Engineer: The target is a Bacillus helix-turn-helix family protein: MLNTQRIKSLRQENGHSLEYVSKALGLKFKRTYHNVEKGETGLSVEKLKKLSELYGVSINDLIK

The starting antibody Fv is: VH: QVQLVQSGAEVKKPGASVKVSCKASGYTLTAAEIHWVRQAPGQGLEWMGYIHIALGVTKYAQNFQDRVTMTRDTSISTAYMELSRLRSDDTAVYYCARATILLSSRPRDEYWGQGTTVTVSS VL: DIVMSQSPSSLSASVGDRVTITCKSSQSLFFSDINKNWLAWYQQKPGKSPKLLIYTASILQSGVPDRFSGSGSGTDFTLTISSLQPEDFATYYCQQTSHTYTFGQGTKLEIK

Modelled complex:
Amino acid sequence: MLNTQRIKSLRQENGHSLEYVSKALGLKFKRTYHNVEKGETGLSVEKLKKLSELYGVSINDLIK
Amino acid sequence: QVQLVQSGAEVKKPGASVKVSCKASGYTLTAAEIHWVRQAPGQGLEWMGYIHIALGVTKYAQNFQDRVTMTRDTSISTAYMELSRLRSDDTAVYYCARATILLSSRPRDEYWGQGTTVTVSS
Amino acid sequence: DIVMSQSPSSLSASVGDRVTITCKSSQSLFFSDINKNWLAWYQQKPGKSPKLLIYTASILQSGVPDRFSGSGSGTDFTLTISSLQPEDFATYYCQQTSHTYTFGQGTKLEIK
Repeated sequence: MLNTQRIKSLRQENGHSLEYVSKALGLKFKRTYHNVEKGETGLSVEKLKKLSELYGVSINDLIK
Repeated sequence: QVQLVQSGAEVKKPGASVKVSCKASGYTLTAAEIHWVRQAPGQGLEWMGYIHIALGVTKYAQNFQDRVTMTRDTSISTAYMELSRLRSDDTAVYYCARATILLSSRPRDEYWGQGTTVTVSS
Repeated sequence: DIVMSQSPSSLSASVGDRVTITCKSSQSLFFSDINKNWLAWYQQKPGKSPKLLIYTASILQSGVPDRFSGSGSGTDFTLTISSLQPEDFATYYCQQTSHTYTFGQGTKLEIK
């Protein structure tokens, strides 16, 4: 469901750390976000919306 | 057209705080990071940190982490930088900037505020 | 935070000269997954805000004359002005743009 390659690419292209994105999503641990990028866990609709706002992209850009 | 307009010059005593505003003219700065950069007289540029306008998430330079707070009010498209426990060596021009390099296919826009002179003296 | 070092600290040159300014970072700015270096060059004239010249080490910002160019990768970067013009005397800064955004100390370019 998540386009994990696109999501990782957005973070790298914007010079963001795993910690910064975790903070932006309201996640307690940076490894929780890292697991999302690895495809091991999903994101709630609320967190997916925050991620789209962080990068100024549509939610459709973040899913396959 | 986007333009960054900063609040006016300030004179402060050591130990006080200063809060500088940076207003974007335009509709909404939802995906922008606003950076703060200062320059002491005759010195180089010093990056202080940034705030993501939509989400309010911040990243501070290590040297300022204990004294700086960056906030925003999205309803008026305004970012704020507050520096506390001022010292005489905090005398500088403080700039806000939307100098974020977009790495995707979108054109990159760069905007700087006009600068705000803050003087800290006894 | 990544430390940025510029060389020289100041430079005198004549109109028409080729000028080079170097910048060194304490850590690599190259990100192989995206094949980019997170380095920018700025020009600042007295009493003015800085102006972006070059981003991602080598890409010229829109509206910047093509006598300016950037090169380098990893930790070593160069700004070149191929034929110096009177309006080019200014202070030049490199900036790393990887997670934090530290500047070099600046290079003041004066015209002889």

With each chain numbered sequentially, where do they meet?

Analyst: The heavy chain covers target Y20, K23, A24 and L54 with CDR-H2, while heavy-chain E33 hydrogen-bonds to target H16 and Y20. The light chain meets target Q12, E13 and the G15 to S17 loop. All structures and outcomes here are computed predictions, not laboratory measurements.

Engineer: What does heavy-chain L55->G + S104->H do?

Analyst: It is predicted to be harmful, so the start remains the parent sequence. Heavy-chain L55 normally rests against target L54, and heavy-chain S104 grazes target E13. The variant cannot be placed reliably. Losing leucine's hydrophobic contact may contribute, but neither substitution is isolated.

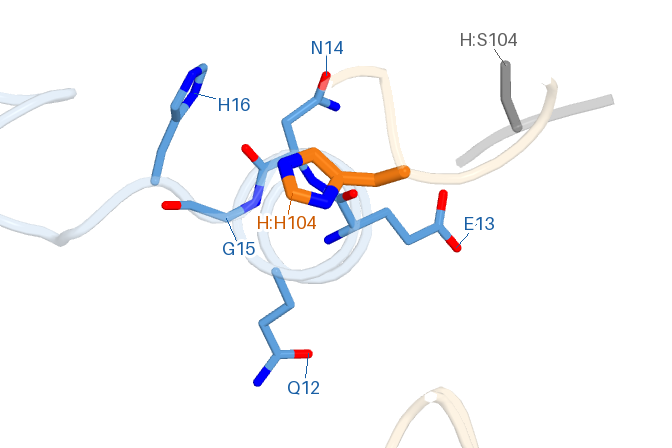
Heavy-chain S104->H, old side chain gray and new orange, with target Q12 to H16 in blue. These views use one predicted model apiece and draw its polar contacts as dashes; only those that persist from model to model count as bonds in the text.

Engineer: And heavy-chain I101->P + L102->I?

Analyst: This pair is predicted to be helpful and enters the parent sequence. Neither old residue engages the target consistently. Now the proline lies against target Y55, and the isoleucine's backbone hydrogen-bonds to target N14. Heavy-chain L103 also reaches target V57, although heavy-chain E33 loses its bond to target Y20. Together, the substitutions may seat CDR-H3 better.

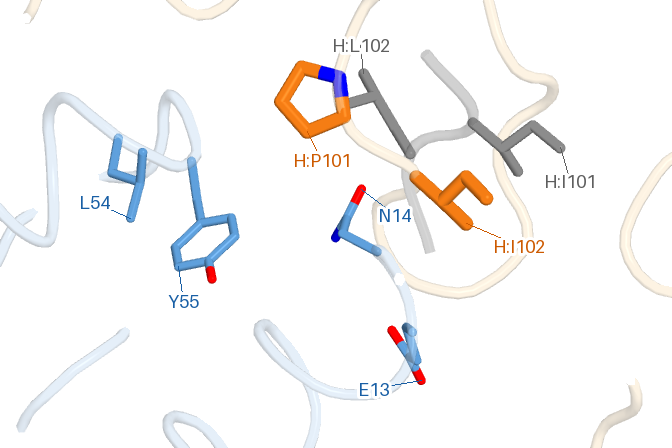
Heavy-chain I101->P + L102->I with target E13, N14, L54 and Y55.

Engineer: How about heavy-chain I102->L + L103->H?

Analyst: The predicted effect is harmful, and the parent sequence stays. The backbone bond to target N14 survives, and histidine touches target L10 as well as V57. However, light-chain D33 and H99 lose hydrogen bonds to target Q12 and G15, respectively, which may outweigh the local gain.

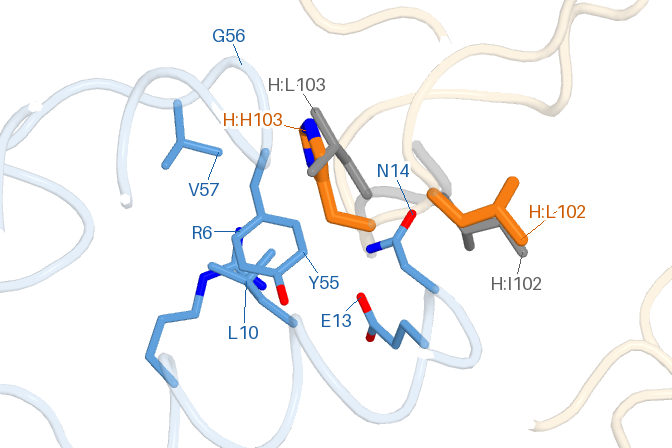
Heavy-chain I102->L + L103->H with target L10, N14 and V57.

Engineer: What happens with heavy-chain L55->D + I102->Y?

Analyst: It is predicted to be very harmful and is dropped. The old leucine contacts target E53 and L54, and the isoleucine's backbone bonds to target N14, but the variant has no dependable placement. Aspartate might be repelled by target E53, or tyrosine might crowd CDR-H3.

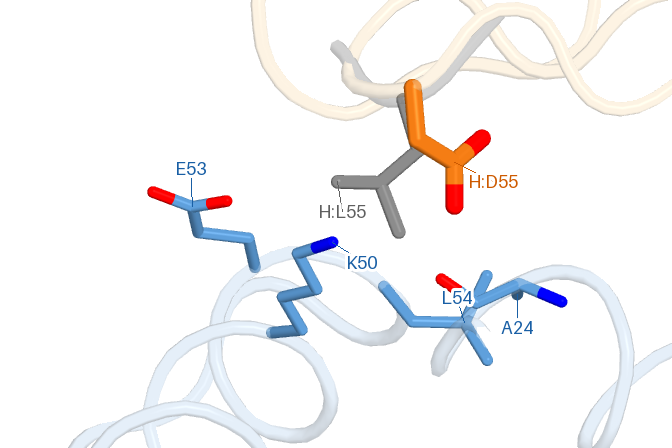
Heavy-chain L55->D with target A24, K50, E53 and L54.

Engineer: And heavy-chain L103->S + light-chain F31->N?

Analyst: Predicted to be very helpful, both join the parent sequence. Asparagine hydrogen-bonds to target Q12, where phenylalanine has no lasting contact. Serine only brushes target L10 and V57, giving up leucine's packing, while heavy-chain R106 gains bonds to the backbone of target Y55 and G56. Heavy-chain K59 also meets target Y20. The smaller residue may let CDR-H3 settle, though the credit belongs to the pair.

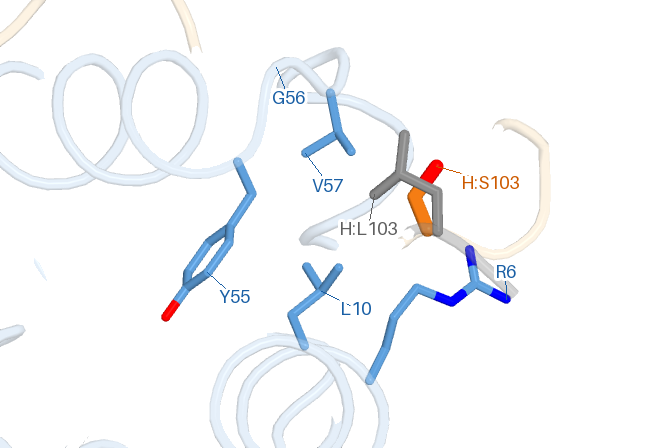
Heavy-chain L103->S with target L10, Y55, G56 and V57.

Engineer: What about heavy-chain T58->Y + light-chain I34->V?

Analyst: That variant is predicted to be very harmful, so neither is kept. Threonine's backbone bond to target K23 disappears, and tyrosine merely skims target Y20. Valine touches target S9 and E13 instead of Q12 and E13, and light-chain K36 loses its salt bridge to target E13. Losing polar contacts on both chains plausibly explains the drop.

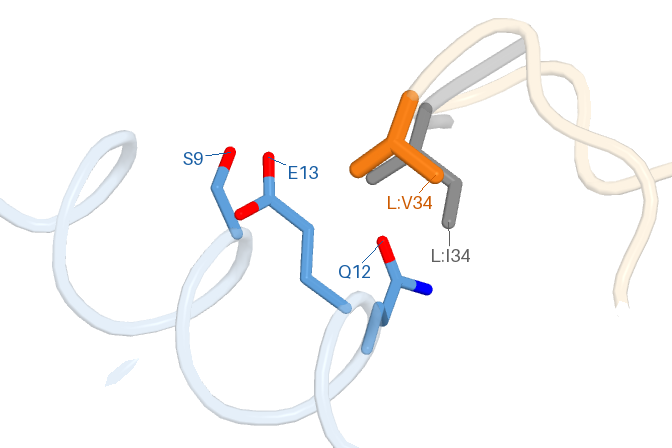
Light-chain I34->V with target S9, Q12 and E13.

Engineer: How does heavy-chain H52->M + light-chain H99->T fare?

Analyst: It is set aside, with a very harmful predicted effect. In the parent sequence, the heavy-chain histidine bonds to the backbone of target L54, and the light-chain histidine to that of target G15 and S17. The variant's position is uncertain. Methionine cannot reproduce histidine's side-chain hydrogen bonding, which is one possible cause.

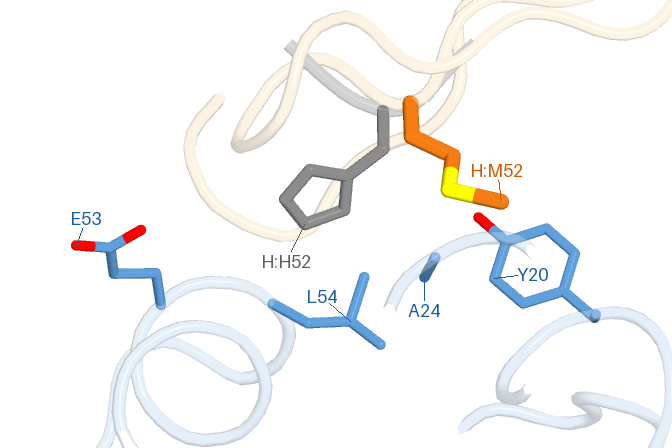
Heavy-chain H52->M with target Y20, A24, E53 and L54.

Engineer: And heavy-chain V57->L + T58->M?

Analyst: These are predicted to be very harmful, leaving the parent sequence unchanged. Leucine retains valine's contacts with target Y20, K23 and A24, but methionine loses threonine's backbone bond to target K23, and heavy-chain K59 leaves target Y20. Larger side chains may displace this stretch of backbone.

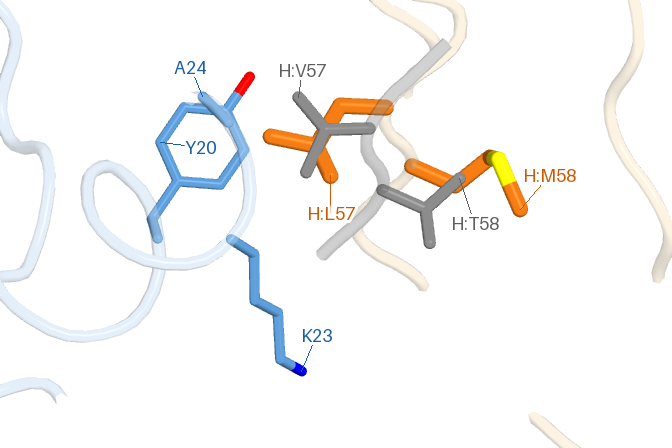
Heavy-chain V57->L + T58->M with target Y20, K23 and A24.

Engineer: What does heavy-chain P101->I + light-chain W38->Y give?

Analyst: The combination is predicted to be helpful and becomes the parent sequence. Isoleucine, like proline, lies against target Y55. Tyrosine preserves tryptophan's packing against target Q12 and its bond to that residue's backbone, and adds contact with target G15. Heavy-chain T58 gains another bond to target K23. The smaller ring may suit the target's loop, but its effect is not isolated.

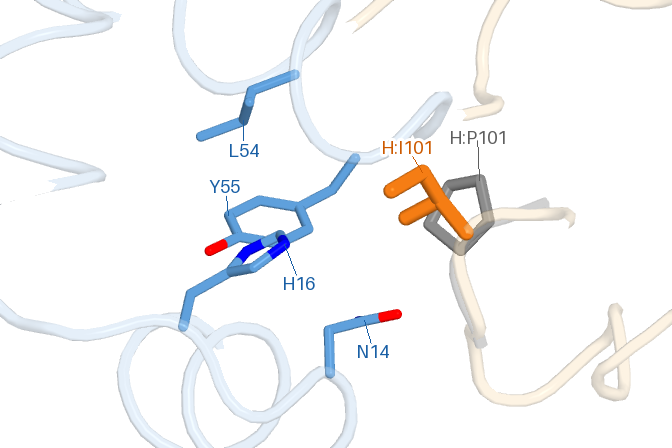
Heavy-chain P101->I with target N14, H16, L54 and Y55.

Engineer: How about heavy-chain I101->M + light-chain H99->G?

Analyst: It is predicted to be harmless but no better, so the parent sequence stands. Methionine keeps the contact with target Y55 and adds N14. Glycine gives up histidine's packing against target H16 and S17, yet retains the backbone-to-backbone bond with target G15, which needs no side chain.

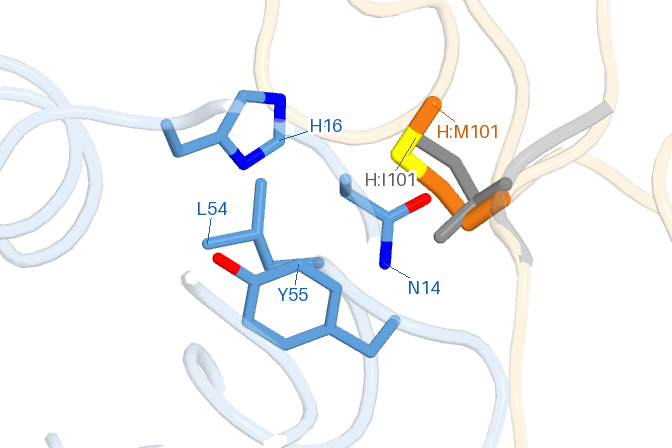
Heavy-chain I101->M with target N14, H16, L54 and Y55.

Engineer: And heavy-chain K59->V + S104->K?

Analyst: The prediction is essentially neutral, and neither is adopted. Valine contacts target Y20 as the old lysine does, suggesting that nonpolar surface suffices there. The new lysine replaces an unengaged serine and sits near target R6, bringing like charges together without an evident net cost.

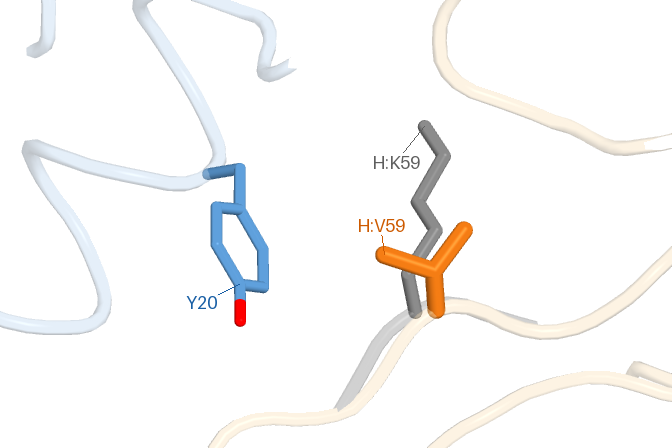
Heavy-chain K59->V with target Y20.

Engineer: What about light-chain N31->L + T97->D?

Analyst: This is predicted to be harmless, without displacing the parent sequence. Leucine rests against target Q12, which the asparagine by now only grazes. Aspartate, like threonine, hardly reaches target G15. Light-chain D33 loses its packing against target Q12, so small gains and losses may cancel.

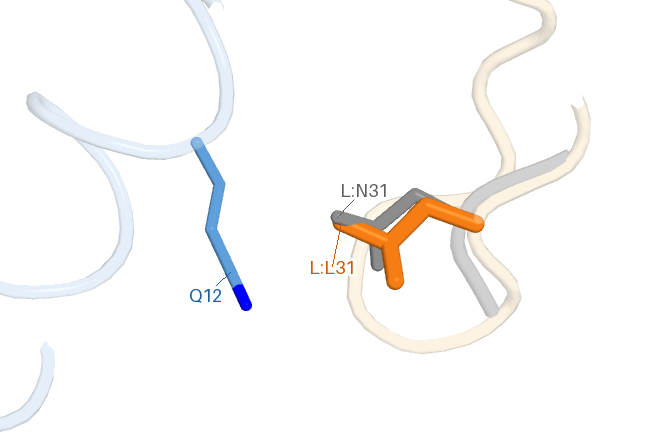
Light-chain N31->L with target Q12.

Engineer: What happens with heavy-chain R106->P + light-chain N31->S?

Analyst: A very harmful effect is predicted, and both are discarded. Arginine's bonds to the backbone of target Y55 and G56 vanish, as does asparagine's faint contact with target Q12. Neither replacement engages, and the antibody shifts. Proline cannot donate those hydrogen bonds and may also reshape the loop.

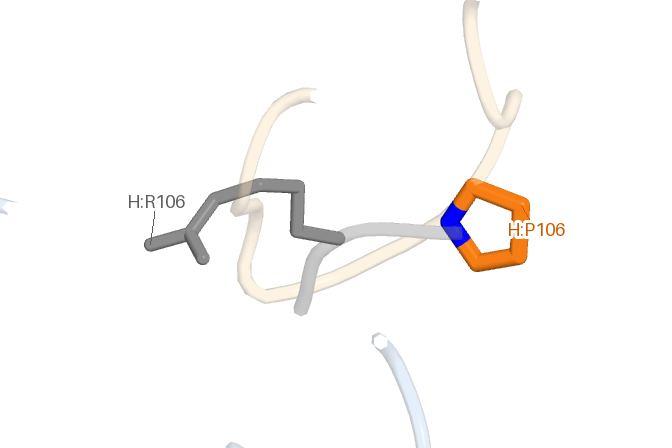
Heavy-chain R106->P, with no target residue near enough to draw.

Engineer: And heavy-chain I102->L + light-chain H99->N?

Analyst: Predicted to be harmless, it roughly ties with the parent sequence, which stays. Both backbone bonds, to target N14 and G15, persist. Leucine adds packing against target N14, while asparagine trades histidine's packing for a hydrogen bond to target S17. The preserved backbone bonds may explain the tolerance.

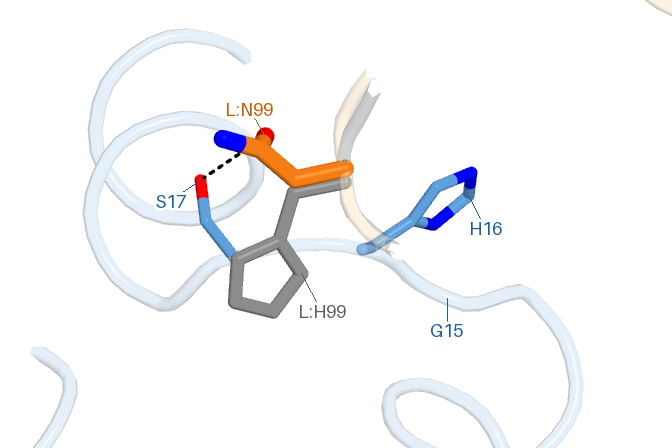
Light-chain H99->N with target G15, H16 and S17.

Engineer: How does heavy-chain R106->H + light-chain I34->H fare?

Analyst: It is predicted to be very harmful and is not retained. The old arginine bonds to the backbone of target Y55 and G56, and the isoleucine lies against target Q12 and E13. Histidine might be too short for one role or too bulky for the other, but no trustworthy placement emerges to settle that.

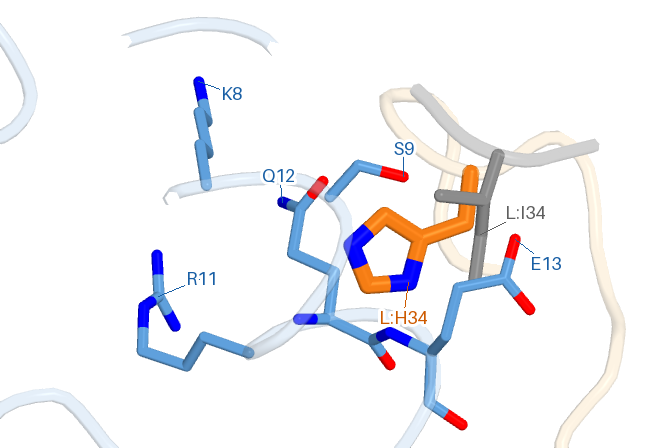
Light-chain I34->H with target K8, S9, Q12 and E13.

Engineer: Which design ranks highest overall?

Analyst: It carries heavy-chain L102->I + L103->S and light-chain F31->N + W38->Y: VH: QVQLVQSGAEVKKPGASVKVSCKASGYTLTAAEIHWVRQAPGQGLEWMGYIHIALGVTKYAQNFQDRVTMTRDTSISTAYMELSRLRSDDTAVYYCARATIISSSRPRDEYWGQGTTVTVSS VL: DIVMSQSPSSLSASVGDRVTITCKSSQSLFNSDINKNYLAWYQQKPGKSPKLLIYTASILQSGVPDRFSGSGSGTDFTLTISSLQPEDFATYYCQQTSHTYTFGQGTKLEIK

Its interface is confidently predicted, and it ranks far above the start.

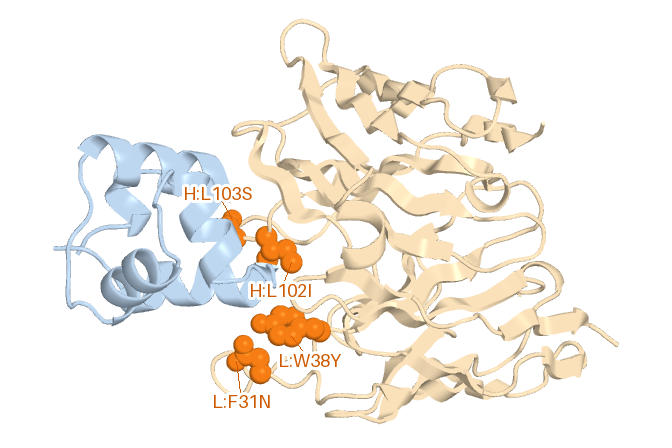
The whole final complex, target pale blue and binder pale orange, with side chains that differ from the start as orange spheres.

Engineer: What does this target want from a binder?

Analyst: The predictions favor hydrogen bonds to its backbone: heavy-chain H52 to target L54, the long heavy-chain R106 to target Y55 and G56, and the aromatic light-chain Y38 to target Q12. They also favor hydrophobic cover, with heavy-chain L55, V57 and I101 against target L54, Y20 and Y55, respectively, and light-chain I34 against target Q12 and E13. Light-chain D33 and K36 complement the charges of target K8 and E13.

Heavy-chain 59, 101 and 102 and light-chain 99 accept some variation when their main contacts survive, and the best design has a small serine at heavy-chain 103. Paired substitutions leave individual blame uncertain, but the predictions argue against glycine or aspartate at heavy-chain 55, bulky residues at heavy-chain 58, and replacing heavy-chain H52, heavy-chain R106 or light-chain I34.